Interviewer: Let's start with the two chains. The target is an aminotransferase class I/II-fold pyridoxal phosphate-dependent enzyme from Clostridium innocuum, possibly just one domain of it.
Target sequence: MDGGEGLAEGFEPLHQCQQKTAQHYLKTQLPELHAVESQATYLLWIDCHVLHPFVDQFCDFLHKEHGLLVSKGSAYGKSGEDFIRINIACPNALMRTGLKRLSKGYRAFTKQFSECR
Starting binder, 92 residues: GAAEQAEAKRRYMEGMLYLRDPEARRRFARIVPPAEIARAYYSSGDYAGLMARLSRRWEAEGVSPREQAFARALVRIDYESLPDPIQVRPPR

A model of the two together, with the target as the first chain:
Amino acid sequence: MDGGEGLAEGFEPLHQCQQKTAQHYLKTQLPELHAVESQATYLLWIDCHVLHPFVDQFCDFLHKEHGLLVSKGSAYGKSGEDFIRINIACPNALMRTGLKRLSKGYRAFTKQFSECR
Amino acid sequence: GAAEQAEAKRRYMEGMLYLRDPEARRRFARIVPPAEIARAYYSSGDYAGLMARLSRRWEAEGVSPREQAFARALVRIDYESLPDPIQVRPPR
């Protein structure tokens, strides 16, 4: 193990902290969406089945109206169509801002959308 | 190419759905090392070396072919995603 000490030692704790923070936030602030628990990836996958079949539209809405670009799970095939993907290999402040945008966008989207259904 | 990328994404998603089982998730967490992936990306840029090393490890540890396929896809997608973190910009 011969890398920069801070770089090698800092990466794993940051990843674990980010996952815990995101999972806690979603459980408390956005319980209708279900984050997949995993320590094997930097990618936070969120089951948005409650919004089926409008998950891609939700992603577009987040981008346009709330400035949050997430990856559409539909790019991963039909089995992923109700998921969104967020890469949390980033500074904690950026992740927290994104999660707040996700929550606010979800509330706005479901309010609008339920009146049209 | 595009076909290979699409297959990797499909396999990855199958793996993520498989890992909804907590026992599978705990076992799988030991065979895909996020820190090792990040080190390969940032230090050497040697994806092929990383994958060869992990493949040998999985064979030696008796990881099932099914889980190896999921792990391979996960490693590929995670490695390729490291330069593209979440993007947040001012709202409309």
How does the starting design sit?

Designer: Every structure here is a computed model, and every shift in binding is a computed prediction that no experiment has checked. In the model, the binder's first helix lies over the target's W45, Y76 and F83, using Y12, M13 and L17. R25, on the second helix, forms a salt bridge with the target's E37. The fifth helix brings D78 to the target's T41 and Y42. After it, a loop from D84 to P91 runs along the target's N87, L69, G67 and R101, largely through backbone hydrogen bonds.

Interviewer: The first step is R89K, in that final loop. Would you keep the R89K variant or drop it?

Designer: Either way; predicted binding doesn't shift, so the best design so far is still the starting one. R89's side chain hydrogen-bonds to the backbone of the target's H63, and K89 loses that. The binder's backbone still bonds to the target's G67 and R101 at this position, which probably explains the tolerance.

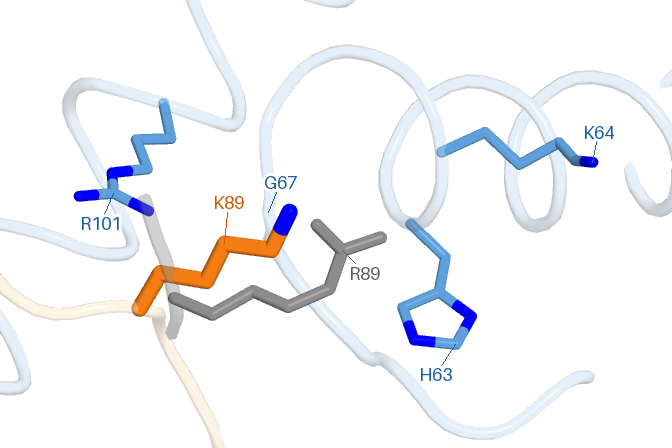
Close-up of R89K, with the old side chain gray, the new one orange and the target's H63, K64, G67 and R101 blue. Each close-up shows one of several predicted models, with close polar atoms joined by dashes; some don't hold up in repeat predictions, and the text doesn't count them.

Interviewer: Next, Y12W on the first helix. Does Y12W strengthen or weaken the complex with the target?

Designer: Weakens it, by a large margin in the prediction, so Y12 stays. Y12 hydrogen-bonds to the target's T41 and W45 and rests against W45 and Y76. With W12 the model can't place the binder with any confidence, so there are no new contacts to read. Tryptophan is aromatic too, but bulkier and without tyrosine's hydroxyl; my inference is that this spot needs tyrosine's size, its hydroxyl, or both.

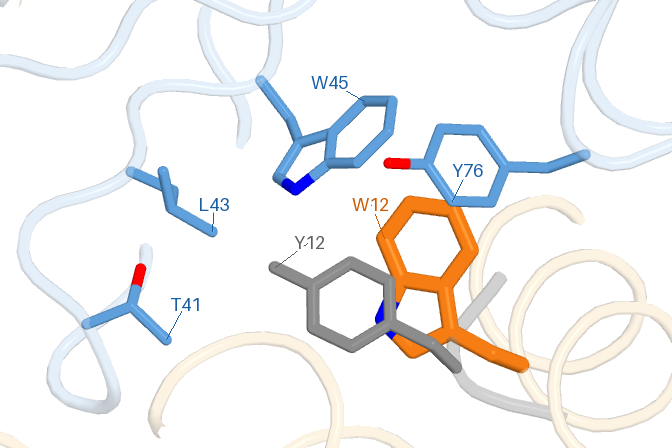
Close-up of Y12W beside the target's T41, L43, W45 and Y76.

Interviewer: Then P85L, in the loop just after the fifth helix. Up, down, or flat: binding after P85L?

Designer: Down, according to the prediction, and plainly so; P85 stays. The proline makes only slight contact with the target's N87, A89 and C90, and the leucine variant has no reliable placement. With so little contact to lose, the proline may matter more for stiffening the loop than for touching the target.

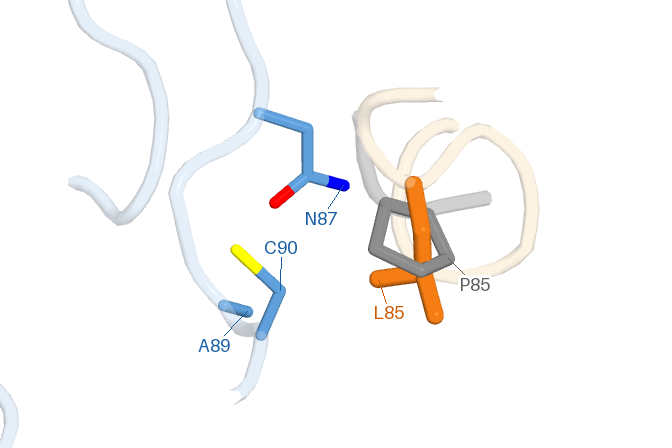
Close-up of P85L near the target's N87, A89 and C90.

Interviewer: Now a pair: R20E on the first helix and I77V on the fifth. Assume R20E+I77V were introduced. Is binding to the target predicted to drop?

Designer: Yes, predicted to drop, and far. Neither replacement is carried forward. R20 forms a salt bridge with the target's D47, while I77 only grazes the target's L43, Y76 and R85. The variant has no trustworthy pose. Putting a negative charge near D47 is a likely cause, since like charges repel, but the pair was never split, so I77V can't be cleared.

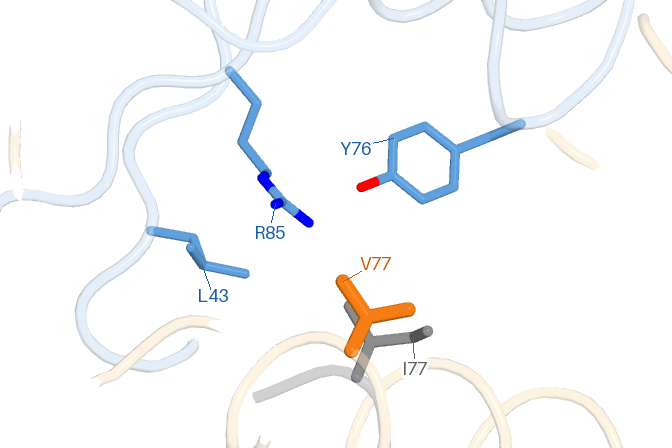
Close-up of I77V, one of the two replacements, with the target's L43, Y76 and R85.

Interviewer: Back to position 89, this time with an aromatic. Does R89W make this binder a weaker binder of the target?

Designer: No, predicted binding is essentially unchanged, and R89 remains in the best design so far. W89 gives up the side-chain hydrogen bond to the backbone of the target's H63 but lies against H63, G67 and L69 instead. The binder's backbone bonds to G67 and R101 survive, as they do with lysine. That suggests the backbone matters more here than the choice among these side chains.

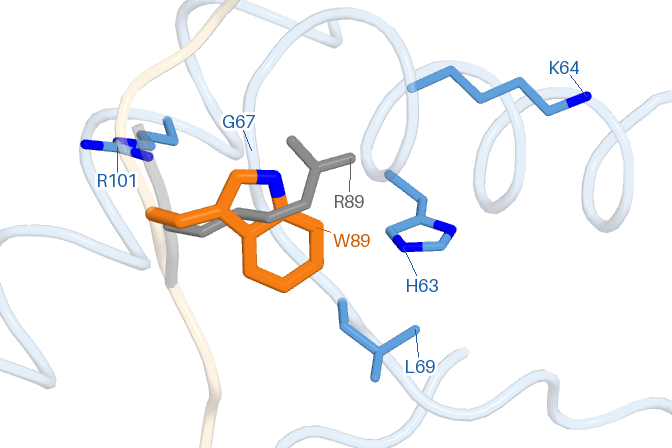
Close-up of R89W with the target's H63, K64, G67, L69 and R101.

Interviewer: D78M swaps a charged residue on the fifth helix for a greasy one. Does D78M weaken binding?

Designer: No, binding looks unaffected in the prediction, and D78 stays. D78's side chain hydrogen-bonds to the target's T41 and to the backbone of Y42. M78 loses both but still covers T41 and Y42, and its own backbone now bonds to Y42. A plausible reading is that nonpolar contact makes up for the lost polar bonds.

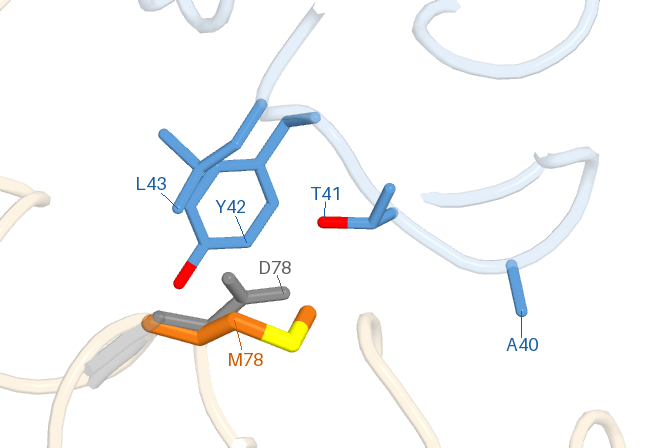
Close-up of D78M against the target's A40, T41, Y42 and L43.

Interviewer: Another pair, both in the final loop: P85R+R89D. Would you keep the P85R+R89D variant or drop it?

Designer: Drop it; predicted binding suffers badly, and the model finds no dependable pose. Position 89 accepts lysine and tryptophan, while P85L costs binding by itself, so suspicion falls on losing the proline. That remains a guess, because aspartate at 89 isn't tested alone.

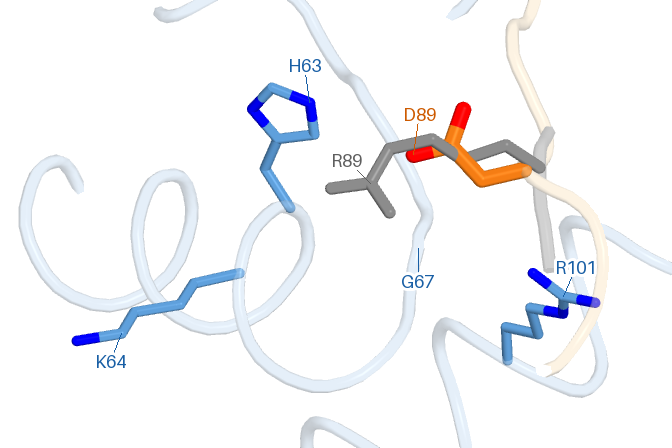
Close-up of R89D, one of the two replacements, with the target's H63, K64, G67 and R101.

Interviewer: Two residues on the first helix shrink together in K9V+L17V. Does K9V+L17V strengthen or weaken the complex with the target?

Designer: Weakens it, and the predicted loss is large, so K9 and L17 stay. K9 lies along the target's Y76, and L17 presses against the target's F83. Valine is smaller than either, so both contacts may be underfilled. The variant's placement is too uncertain to show it, and the pair doesn't say which change does the harm.

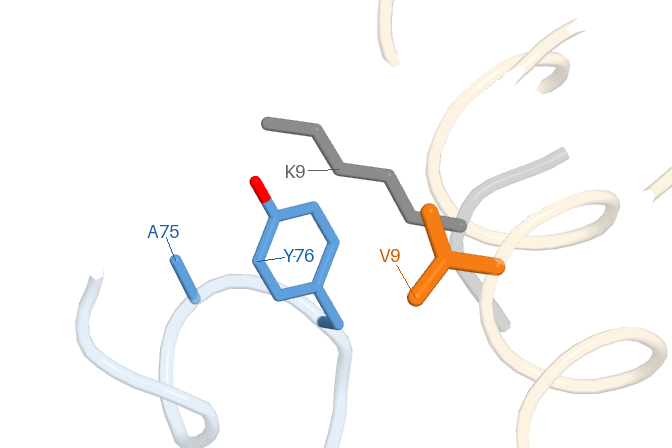
Close-up of K9V, one of the two replacements, with the target's A75 and Y76.

Interviewer: K9L+D78E revisits two positions at once. Up, down, or flat: binding after K9L+D78E?

Designer: Down, and far down, in the prediction; both originals stay. K9 touches the target's Y76, and D78 bonds to T41 and Y42. Glutamate keeps the charge of aspartate but is longer, so it may not fit the same bonds. Leucine drops K9's positive charge. Without a confident pose, the contacts can't settle which one matters.

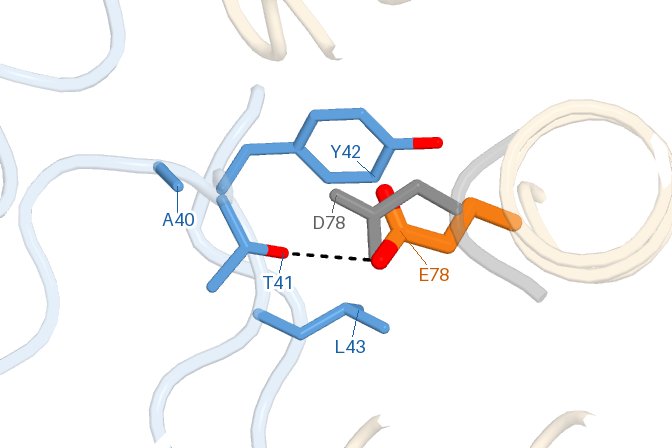
Close-up of D78E, one of the two replacements, with the target's A40, T41, Y42 and L43.

Interviewer: Now A35E on the third helix, with Q87L in the final loop. Assume A35E+Q87L were introduced. Is binding to the target predicted to drop?

Designer: No, it's predicted to rise, plainly, and both replacements go into the best design so far. Q87 sits against the target's L69 and pairs with it backbone to backbone. L87 gives that up and reaches the target's T97 and R101. Nearby, D84 gains a salt bridge with the target's R85. E35 sits close to the target's E12, a like charge that looks unhelpful. The leucine's nonpolar contact is thus the likelier source of the gain, though the two aren't separated.

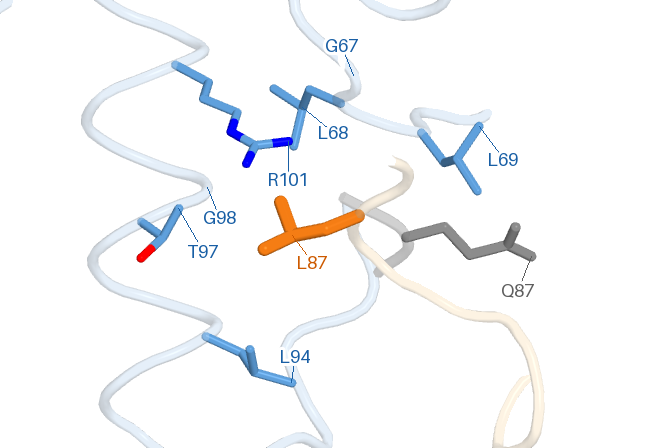
Close-up of Q87L, one of the two replacements, with the target's G67, L68, L69, L94, T97, G98 and R101.

Interviewer: Building on that design, L74M on the fifth helix. Does L74M make this binder a weaker binder of the target?

Designer: No, a stronger one, by the prediction, and M74 is carried forward. The contacts don't explain it. Neither L74 nor M74 holds a lasting contact with the target in these two models. Elsewhere, M13 gains the target's S79 but loses W45, and L17 loses F83. The gain is plain in the ranking, but its cause is unclear.

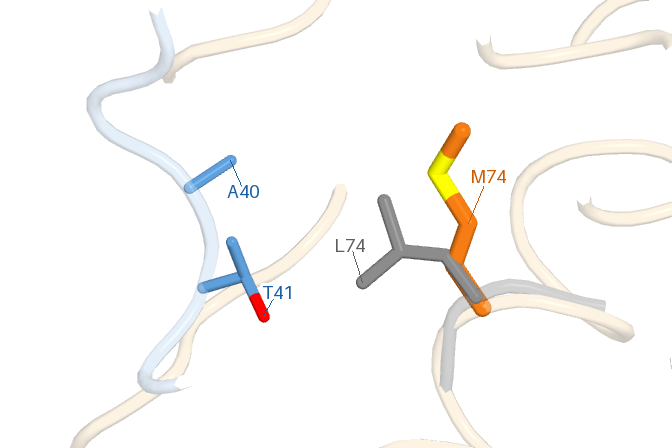
Close-up of L74M near the target's A40 and T41.

Interviewer: Then L19Q on the first helix together with V88A in the final loop. Does L19Q+V88A weaken binding?

Designer: No, it strengthens it, again plainly and again only as predicted; both join the best design so far. L19 makes no lasting contact, and Q19 just brushes the target's S38 and A40. At 88, the backbone pairing with the target's G67 survives the change to alanine, as does contact with G67 and L69, though a backbone bond to R101 goes. M13 regains W45, and V32 and M74 now meet A40. Perhaps a small side chain is enough where the backbone does the holding, but credit can't be divided between the two.

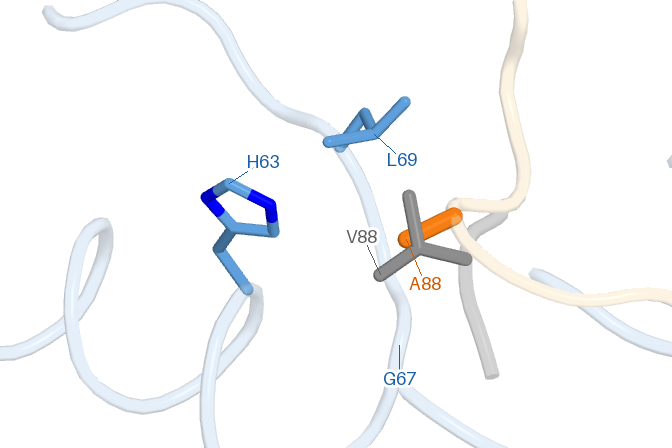
Close-up of V88A, one of the two replacements, with the target's H63, G67 and L69.

Interviewer: Position 12 again, now with a charged residue. Would you keep the Y12K variant or drop it?

Designer: Drop it; binding is predicted to suffer severely. Y12 still hydrogen-bonds to the target's W45 and lies against W45 and Y76. Lysine has no aromatic ring to offer those two, which probably accounts for the loss, and the model can't settle on a pose.

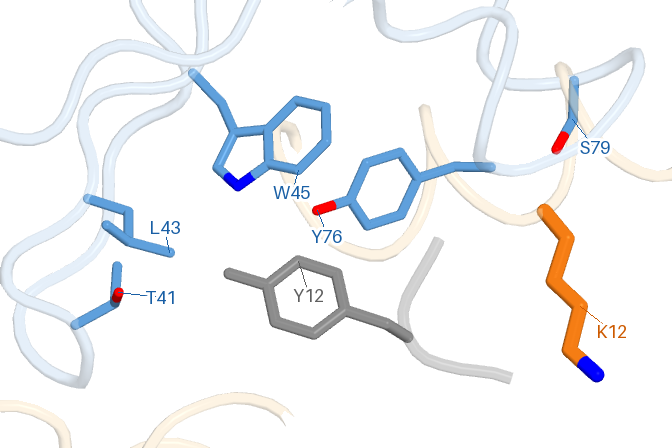
Close-up of Y12K, laid onto the earlier design's pose, with the target's T41, L43, W45, Y76 and S79.

Interviewer: I86F+R89N changes two residues of the final loop. Does I86F+R89N strengthen or weaken the complex with the target?

Designer: Weakens it, plainly, in the prediction, so I86 and R89 stay. The contact list would suggest otherwise. I86 touches the target's I86 and C90, while F86 also reaches L68, L94, M95 and G98 and keeps its backbone pairing with L69. N89 adds a side-chain hydrogen bond to R101. On the other side, P90 loses its backbone bond to R101 and P91 loses L94. Those losses may matter, but the contacts don't really explain the result.

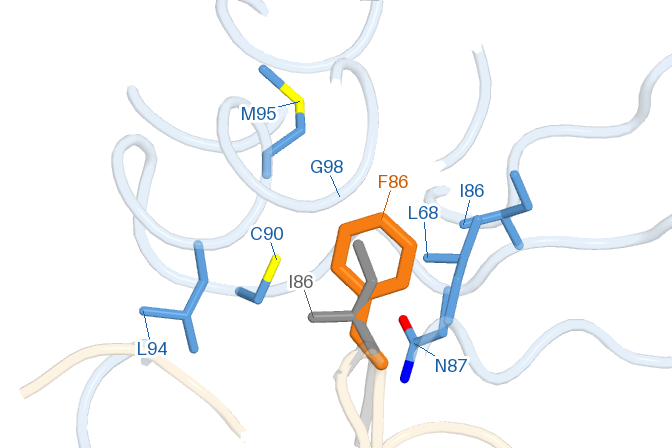
Close-up of I86F, one of the two replacements, with the target's L68, I86, N87, C90, L94, M95 and G98.

Interviewer: L17N puts a polar residue on the first helix. Up, down, or flat: binding after L17N?

Designer: Down, and the predicted drop is large; L17 stays. L17 lies against the target's F83, a nonpolar aromatic. Asparagine is polar and likely a poor match for it. The variant has no confident placement.

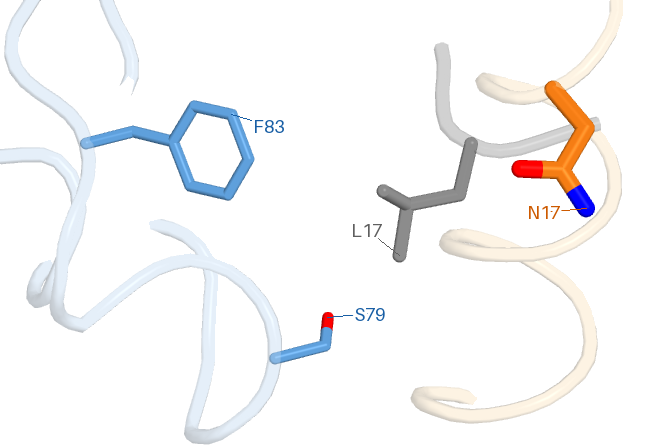
Close-up of L17N, laid onto the earlier design's pose, with the target's S79 and F83.

Interviewer: P83N+L87A takes a proline and one of the newer leucines. Assume P83N+L87A were introduced. Is binding to the target predicted to drop?

Designer: Yes, predicted to drop, and far, so P83 and L87 stay. Position 83 makes no lasting contact before or after. A87 pairs its backbone with the target's L69 but no longer reaches T97 and R101, presumably because alanine is too small. Farther up, S81 loses its hydrogen bond to the target's R85, and L82 loses a backbone bond to N87. The loss of leucine may contribute, but P83N could too.

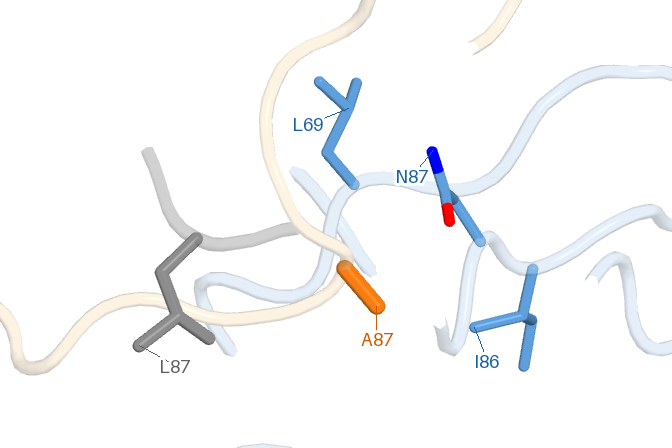
Close-up of L87A, one of the two replacements, with the old binder laid onto the new pose and the target's L69, I86 and N87.

Interviewer: So which design ends up on top?

Designer: The one reached with L19Q+V88A. It carries L19Q, A35E, L74M, Q87L and V88A, and it is predicted to bind far better than the starting design.
Final binder: GAAEQAEAKRRYMEGMLYQRDPEARRRFARIVPPEEIARAYYSSGDYAGLMARLSRRWEAEGVSPREQAFARAMVRIDYESLPDPILARPPR

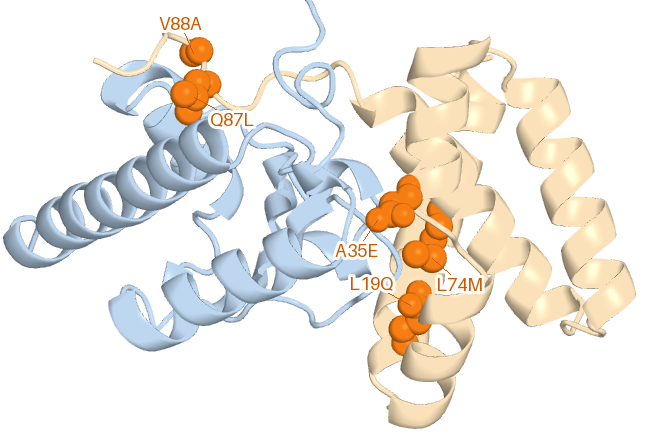
The whole final complex, with the target pale blue, the binder pale orange and the side chains that differ from the start shown as orange spheres.

Interviewer: What does this target want from a binder?

Designer: The predictions favor a firm nonpolar and aromatic face on the first helix. Position 12 wants tyrosine against the target's W45 and Y76; tryptophan and lysine each fail there alone. Position 17 wants leucine against F83. Asparagine fails alone, and valine fails alongside K9V, so avoid polar side chains there and be wary of smaller ones. Keeping K9 and R20 looks prudent, though both were changed only in pairs.

On the fifth helix, position 78 accepts aspartate or methionine, while glutamate is doubtful, having been tried only with K9L. Methionine is favored at 74, for reasons the contacts don't show.

In the final loop, keep P85: leucine there costs binding alone, and arginine is part of a losing pair. Leucine at 87, reaching T97 and R101, looks favorable, and alanine at 88 appears to be enough, though both arrived with partners. Position 89 tolerates arginine, lysine or tryptophan; aspartate and asparagine appear only in losing pairs. Be cautious about enlarging I86, too. Added contacts did not bring better predicted binding there, so a longer contact list isn't proof of a better binder.